# Mutations in a minibinder against 8-oxo-dGTP diphosphatase

The site on 8-oxo-dGTP diphosphatase posed a problem of mixed chemistry. Leucine, valine, proline and tyrosine side chains lay among both acidic and basic ones, so a binder had to cover nonpolar surface while leaving the charges either paired or in water.

The target sequence: MTDRIVVVGAALYDDGRLLAARRSAPEELAGRWELPGGKVEPGERGEDALVRELREELGVEAEPLARVPGEFDLGRGYVMRVWRARLLAGEPKPLEDHDELRWLGPGDLWTVDWLPGDIPAIHALTES

The starting minibinder, 89 residues long: NGEEEEEEEEEERIRRRIVDKVAERALEGFLQGSDPESQERKYEKALDKSFDEYRGFFVTEEAQRALERRLFELAESNPAFYDLLERLQ

Computed backbone of the complex, before any changes:
Amino acid sequence: MTDRIVVVGAALYDDGRLLAARRSAPEELAGRWELPGGKVEPGERGEDALVRELREELGVEAEPLARVPGEFDLGRGYVMRVWRARLLAGEPKPLEDHDELRWLGPGDLWTVDWLPGDIPAIHALTES
Amino acid sequence: NGEEEEEEEEEERIRRRIVDKVAERALEGFLQGSDPESQERKYEKALDKSFDEYRGFFVTEEAQRALERRLFELAESNPAFYDLLERLQ
Repeated sequence: MTDRIVVVGAALYDDGRLLAARRSAPEELAGRWELPGGKVEPGERGEDALVRELREELGVEAEPLARVPGEFDLGRGYVMRVWRARLLAGEPKPLEDHDELRWLGPGDLWTVDWLPGDIPAIHALTES
Repeated sequence: NGEEEEEEEEEERIRRRIVDKVAERALEGFLQGSDPESQERKYEKALDKSFDEYRGFFVTEEAQRALERRLFELAESNPAFYDLLERLQ
């Protein structure tokens, strides 16, 4: 297995608050929270994948900003790369595999039940 | 305390359900192959699909080991499947 499968995750900010998305599927993950995002497609740049996924999942336009340093291992050759992003247009709505969205301030980041794969990324965003 | 124990038991139950489903789908894929090469391809395809679906879950060493244990349990009655799992280690 020589290739990595890259997943982009969006640290989408508006007014200093981070958008978290609650999974509705699969059944076993329903109620757990994640950063919105998805796989980078063949020939696609990570930033472009981020913008595309945010349109598809949330119906918004967003601008990728700085990438969070490093990669976050998801197992079986999957890695997540996280981009800080700014909301440009639209109000986020849960259009696909999510059933709730929540804007989390700095003091609220751990008030939701993050998927295990997202936890290291959330720590990195708080940059301790 | 009882709330912490109940949450841990529920988390373990959810983990077992995911692991069982993923392992069973992998075996099912393997069994649909008509020769060793197609069996391996269908096994890998089933795992890829499951990892896509459950992304973010199999990051912990605990979850990965649980999947490995379950796969080998299913292989106890299938020597060809056992051989595949051992070769892919």

In the starting model, the binder's first helix faced target E27 and E28. Its second helix ran from target R76 past K39 to P26 and L29, and the following loop met target V7, L74, P116 and G117. All structures and changes in binding described here were predicted, with nothing measured at the bench. Each mutant was made from the current lead, the best design up to that point, and compared with it.

1. R55M gave a better predicted binder than the starting design and became the current lead. The arginine, in the loop after the second helix, had rested against target V7 and L74. Methionine kept both contacts and added target Y78. A flexible, uncharged side chain probably suited this nonpolar patch better than one ending in a guanidinium group, which is costly to take out of water.

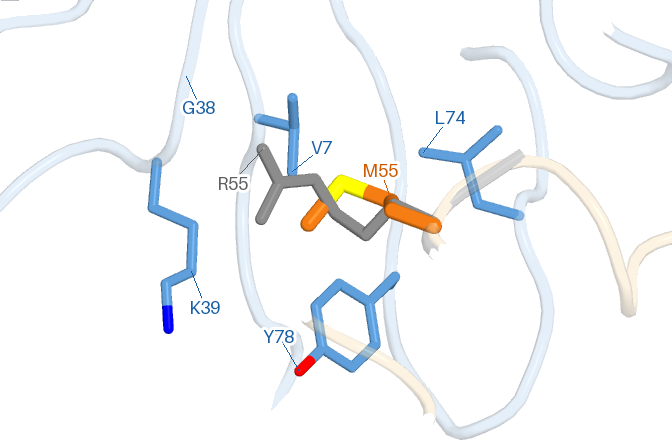
R55M beside target V7, K39, L74 and Y78, with the old side chain in gray, the new one in orange and target residues in blue. Here and below, any dashes link polar atoms that lie close in one sampled model; the description keeps to bonds found in a majority of the models.

2. M55H was predicted to bind far more weakly, so methionine stayed. Where M55 had fitted against target V7, L74 and Y78, the histidine mutant could not be placed reliably on the target. There were thus no new contacts to interpret, though a rigid, polar ring was plausibly a poor match for that greasy surface.

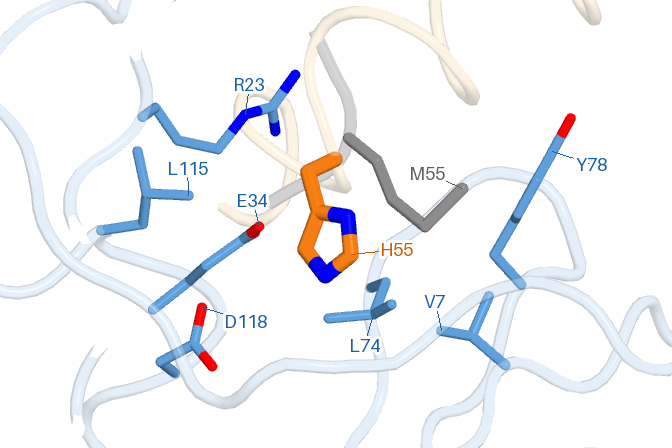
M55H with nearby target residues, including V7, L74, Y78 and L115.

3. F57Y outperformed the current lead in silico and was carried forward with M55. The phenylalanine, also in the binder's loop, had only grazed target L29, whereas tyrosine settled against it. No hydrogen bond to the target appeared for the new hydroxyl, so the gain may have come from a better-seated ring.

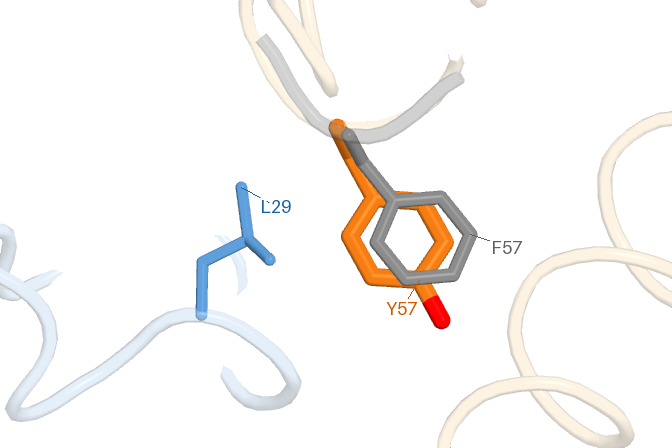
F57Y next to target L29.

4. R17H lowered the predicted affinity and was dropped. From the first helix, the arginine had formed a salt bridge with target E27 and leaned on E28. Histidine still lay against target E28 and hydrogen-bonded to it, but the bridge was gone. A short, mostly neutral side chain seemed less suited to this acidic pair than a long, positive one.

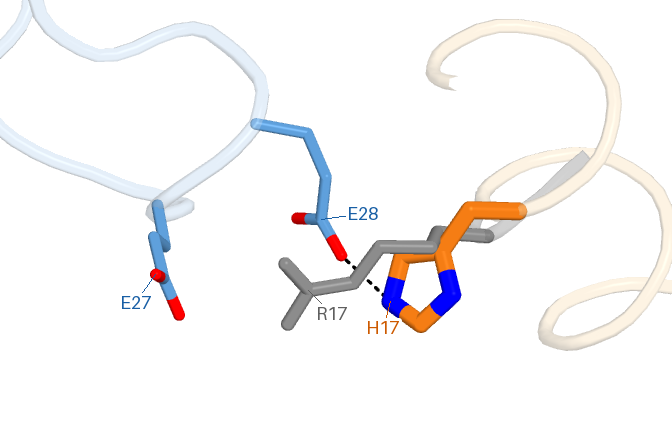
R17H with target E27 and E28.

5. Q64E left the predicted affinity about the same and was not adopted. Neither residue, on the binder's third helix, made a lasting contact with the target. Elsewhere, binder E44 and D48 lost their salt bridges to target R76, and binder L47 lost its packing there. That this cost so little suggested that those contacts were either loosely defined in the models or modest contributors.

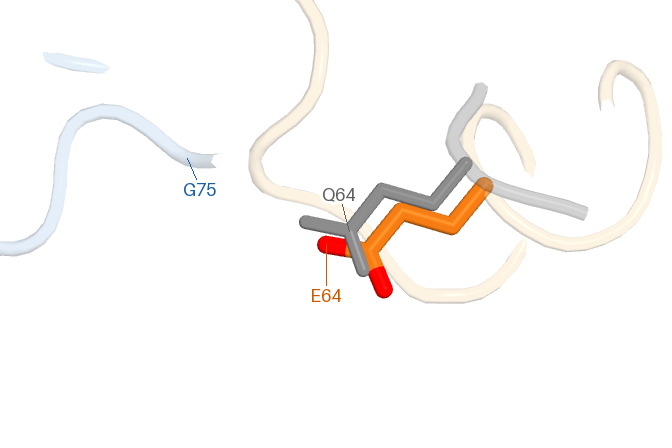
Q64E shown with target G75.

6. I18S performed on a par with the current lead in silico, and isoleucine was retained. This first-helix side chain had rested on target E28, which the small serine scarcely reached. That piece of packing apparently contributed little.

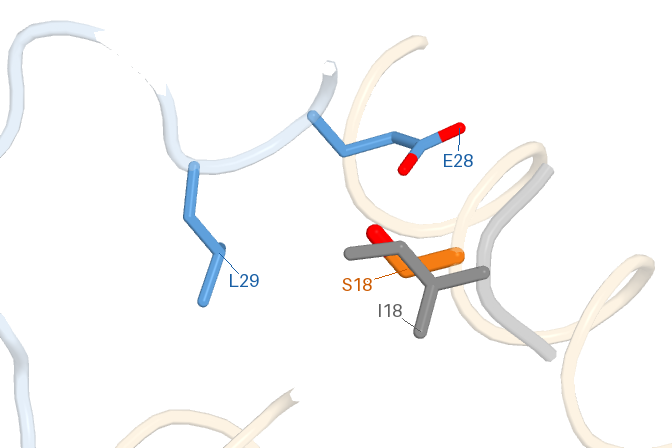
I18S near target E28 and L29.

7. K21Q was inferior by the score and was set aside. The lysine, further along the first helix, had both lain against target E28 and formed a salt bridge with it. Glutamine made only glancing contact. Losing the charge pair was the likely cause, although reach and packing were lost along with it.

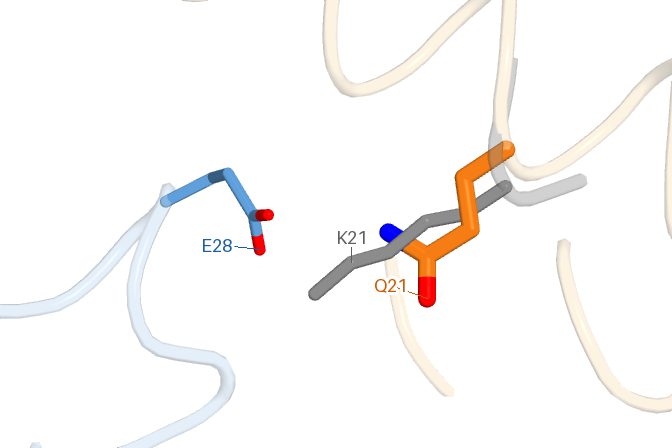
K21Q opposite target E28.

8. Y54V made a much poorer predicted binder and was discarded. At the end of the second helix, the tyrosine had spread across target P26, E28 and L29 and hydrogen-bonded to E28. Valine kept only the L29 contact, and neighbouring binder E53 also came away from target P26. The small, branched side chain presumably could replace neither the broad ring nor its polar tip.

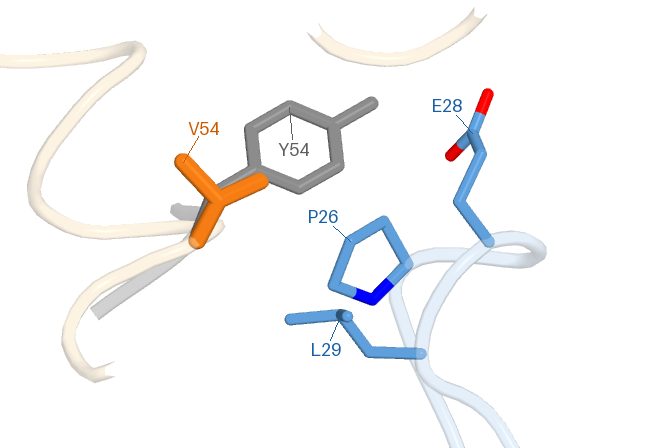
Y54V with target P26, E28 and L29.

9. F58Y underperformed by a wide margin in silico, and the current lead kept phenylalanine. This loop residue had only brushed target L74 and G75, and tyrosine brushed L74 alone. Such faint contacts did not explain so large a loss. One possibility was that the ring supported the loop's shape in a setting that could not accommodate a hydroxyl.

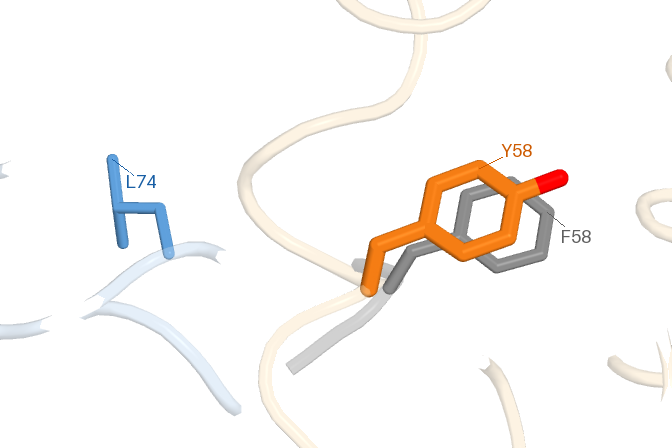
F58Y beside target L74.

10. With Y54H, predicted affinity was far lower, so tyrosine remained. Its packing on target P26, E28 and L29 and its hydrogen bond to E28 gave way to a complex with no dependable geometry. Histidine is aromatic and can donate a hydrogen bond, so this result and the valine mutant together suggested that tyrosine's size and reach mattered.

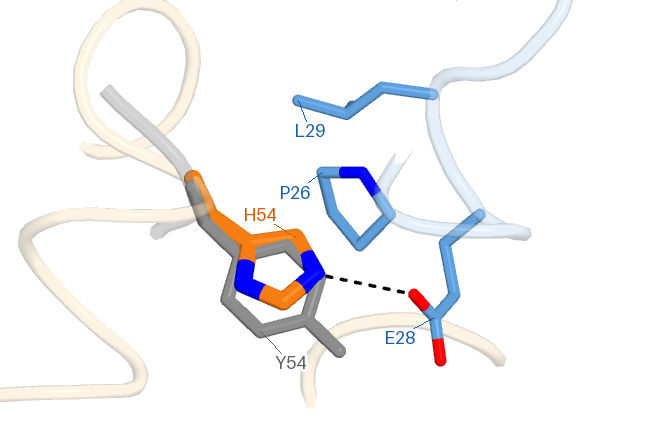
Y54H alongside target P26, E28 and L29.

11. V59A was predicted to bind more tightly and joined M55 and Y57 in the current lead. In the loop, valine had touched target L74, P116 and G117. Alanine kept the first two, while binder F51 gained a contact with target G75. Trimming the side chain may have let the binder settle more snugly, outweighing the contact it gave up.

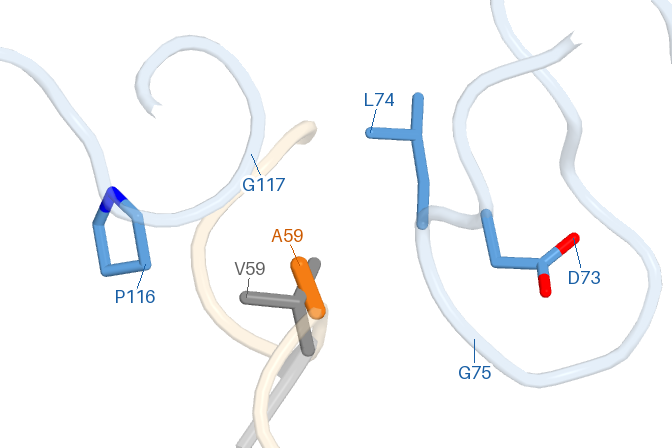
V59A among target D73, L74, G75, P116 and G117.

12. I18Y proved far inferior by the score and was not kept. Isoleucine had lain on target E28, but tyrosine found no stable partner. More distant contacts went too: the backbone hydrogen bonds from binder E44 to target R76 and from binder E53 to target R23, and the packing of binder M55 on target K39. Since serine had been tolerated here, the likelier trouble was added bulk shifting the binder.

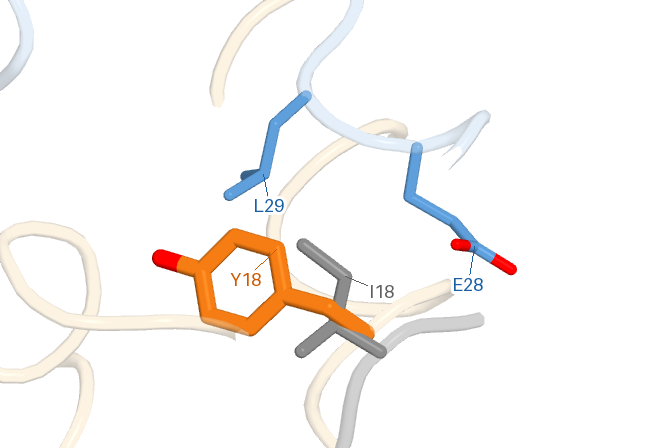
I18Y with target E28 and L29.

13. E53Y sharply reduced the predicted affinity and was rejected. The second-helix glutamate had made a backbone hydrogen bond with target R23 and sat against P26. Tyrosine preserved only the P26 contact. The lost bond may have helped anchor this end of the helix, and an acidic side chain may also have been favored near the target's arginine.

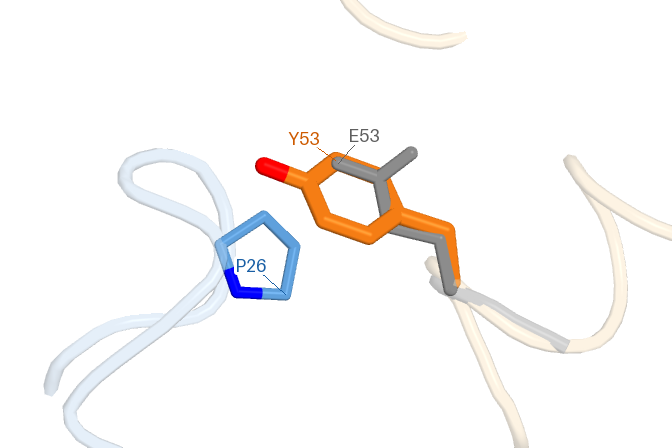
E53Y next to target P26.

14. E44F yielded a poorer predicted binder, leaving the current lead unchanged. Earlier in the second helix, the glutamate had held target R76 through a salt bridge and a backbone hydrogen bond. Phenylalanine hardly met that arginine, and binder L47 lost its contact with it too. Because the Q64E mutant had shed the bridge and the L47 contact without evident cost, the hydrogen bond or the nonpolar ring itself may have mattered more.

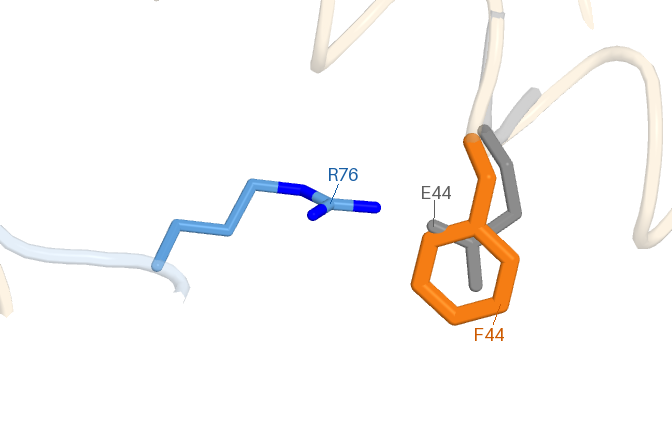
E44F opposite target R76.

15. Y57R was expected to bind much more weakly and went no further. Tyrosine had rested on target L29, whereas the arginine mutant had no trustworthy placement from which to read contacts. Both phenylalanine and tyrosine had been accommodated at this loop position, which pointed to a preference for an uncharged aromatic ring.

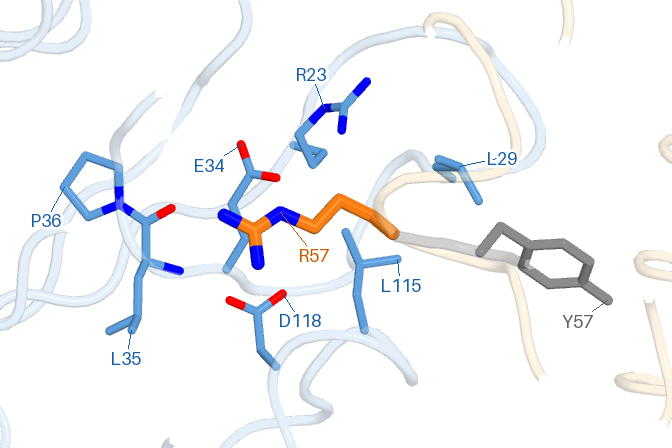
Y57R laid onto the earlier design's pose, with target residues including R23, L29, E34 and L115.

16. F58V heavily underperformed in silico, and phenylalanine again stayed. Although the ring had made only marginal contact with target L74 and G75, replacing it left the binder's position uncertain. Direct contacts again offered no explanation. With both a smaller and a more polar replacement faring badly, a role in holding the binder's own structure seemed plausible.

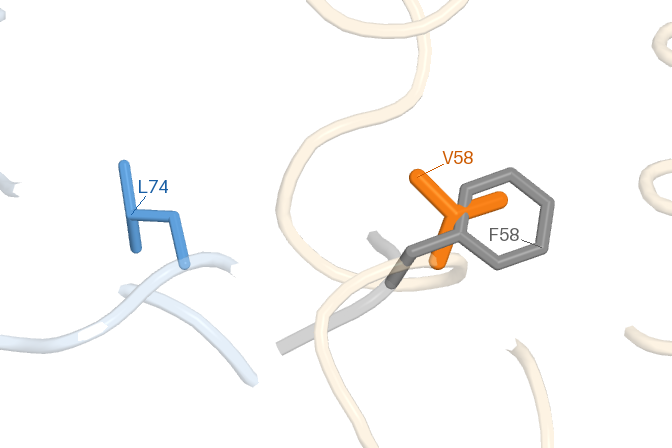
F58V shown with target L74.

17. R17K was about level by the score, and the current lead kept arginine. In that lead's model, R17 lay against target E28 without the earlier bridge to E27, and lysine did the same. Set beside the histidine mutant, this suggested that either long, positive side chain would serve near the acidic patch, even without a fixed salt bridge.

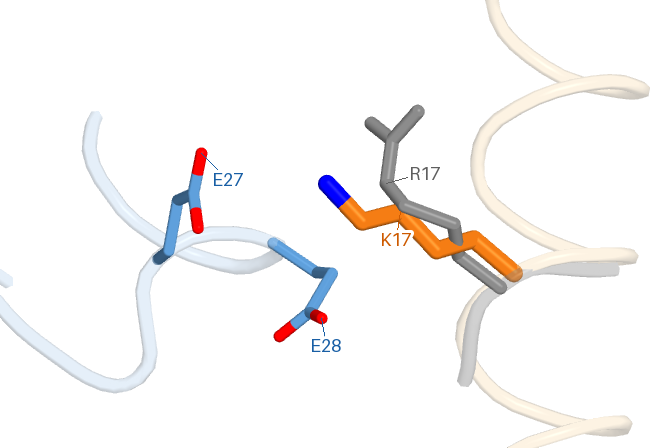
R17K near target E27 and E28.

The best design overall was mutant 11, which carried R55M, F57Y and V59A. It was a far better predicted binder than the starting design, and its interface was modelled with confidence.

Its sequence: NGEEEEEEEEEERIRRRIVDKVAERALEGFLQGSDPESQERKYEKALDKSFDEYMGYFATEEAQRALERRLFELAESNPAFYDLLERLQ

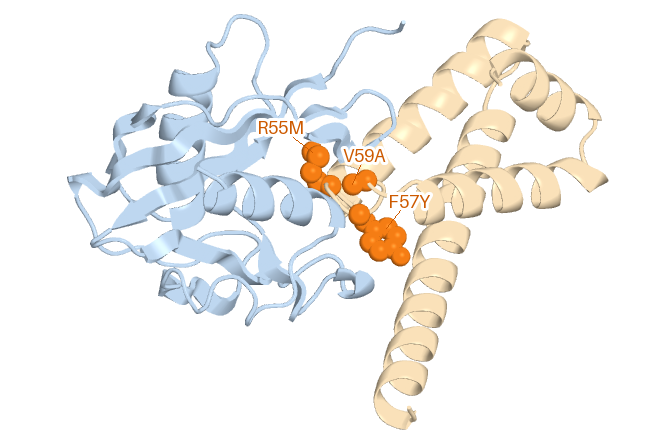
The whole final complex, with the target in pale blue, the binder in pale orange and the side chains changed by R55M, F57Y and V59A as orange spheres.

The predictions favored a closely fitted, largely nonpolar binder loop, where all the gains arose. That meant methionine at 55 against target V7, K39, L74 and Y78, tyrosine at 57 on target L29, and a small alanine at 59 against target L74 and P116. Phenylalanine was strongly preferred at 58 despite its slight contact. Just before the loop, the models favored binder Y54 across target P26, E28 and L29, and binder E53 beside target R23.

Around this core, the predictions favored complementary charges: lysine at binder position 21 and arginine or lysine at 17 facing target E28, and glutamate at 44 facing target R76. Binder L47, D48, F51, D52 and G56 also lined the interface, but were never varied. Serine at 18 and glutamate at 64 made little difference. The changes to avoid in the binder, by these predictions, were a bulky ring at 18, aromatics in place of the glutamates at 44 and 53, loss of positive charge at 17 or 21, smaller residues at 54, histidine or arginine at 55, arginine at 57, and tyrosine or valine at 58.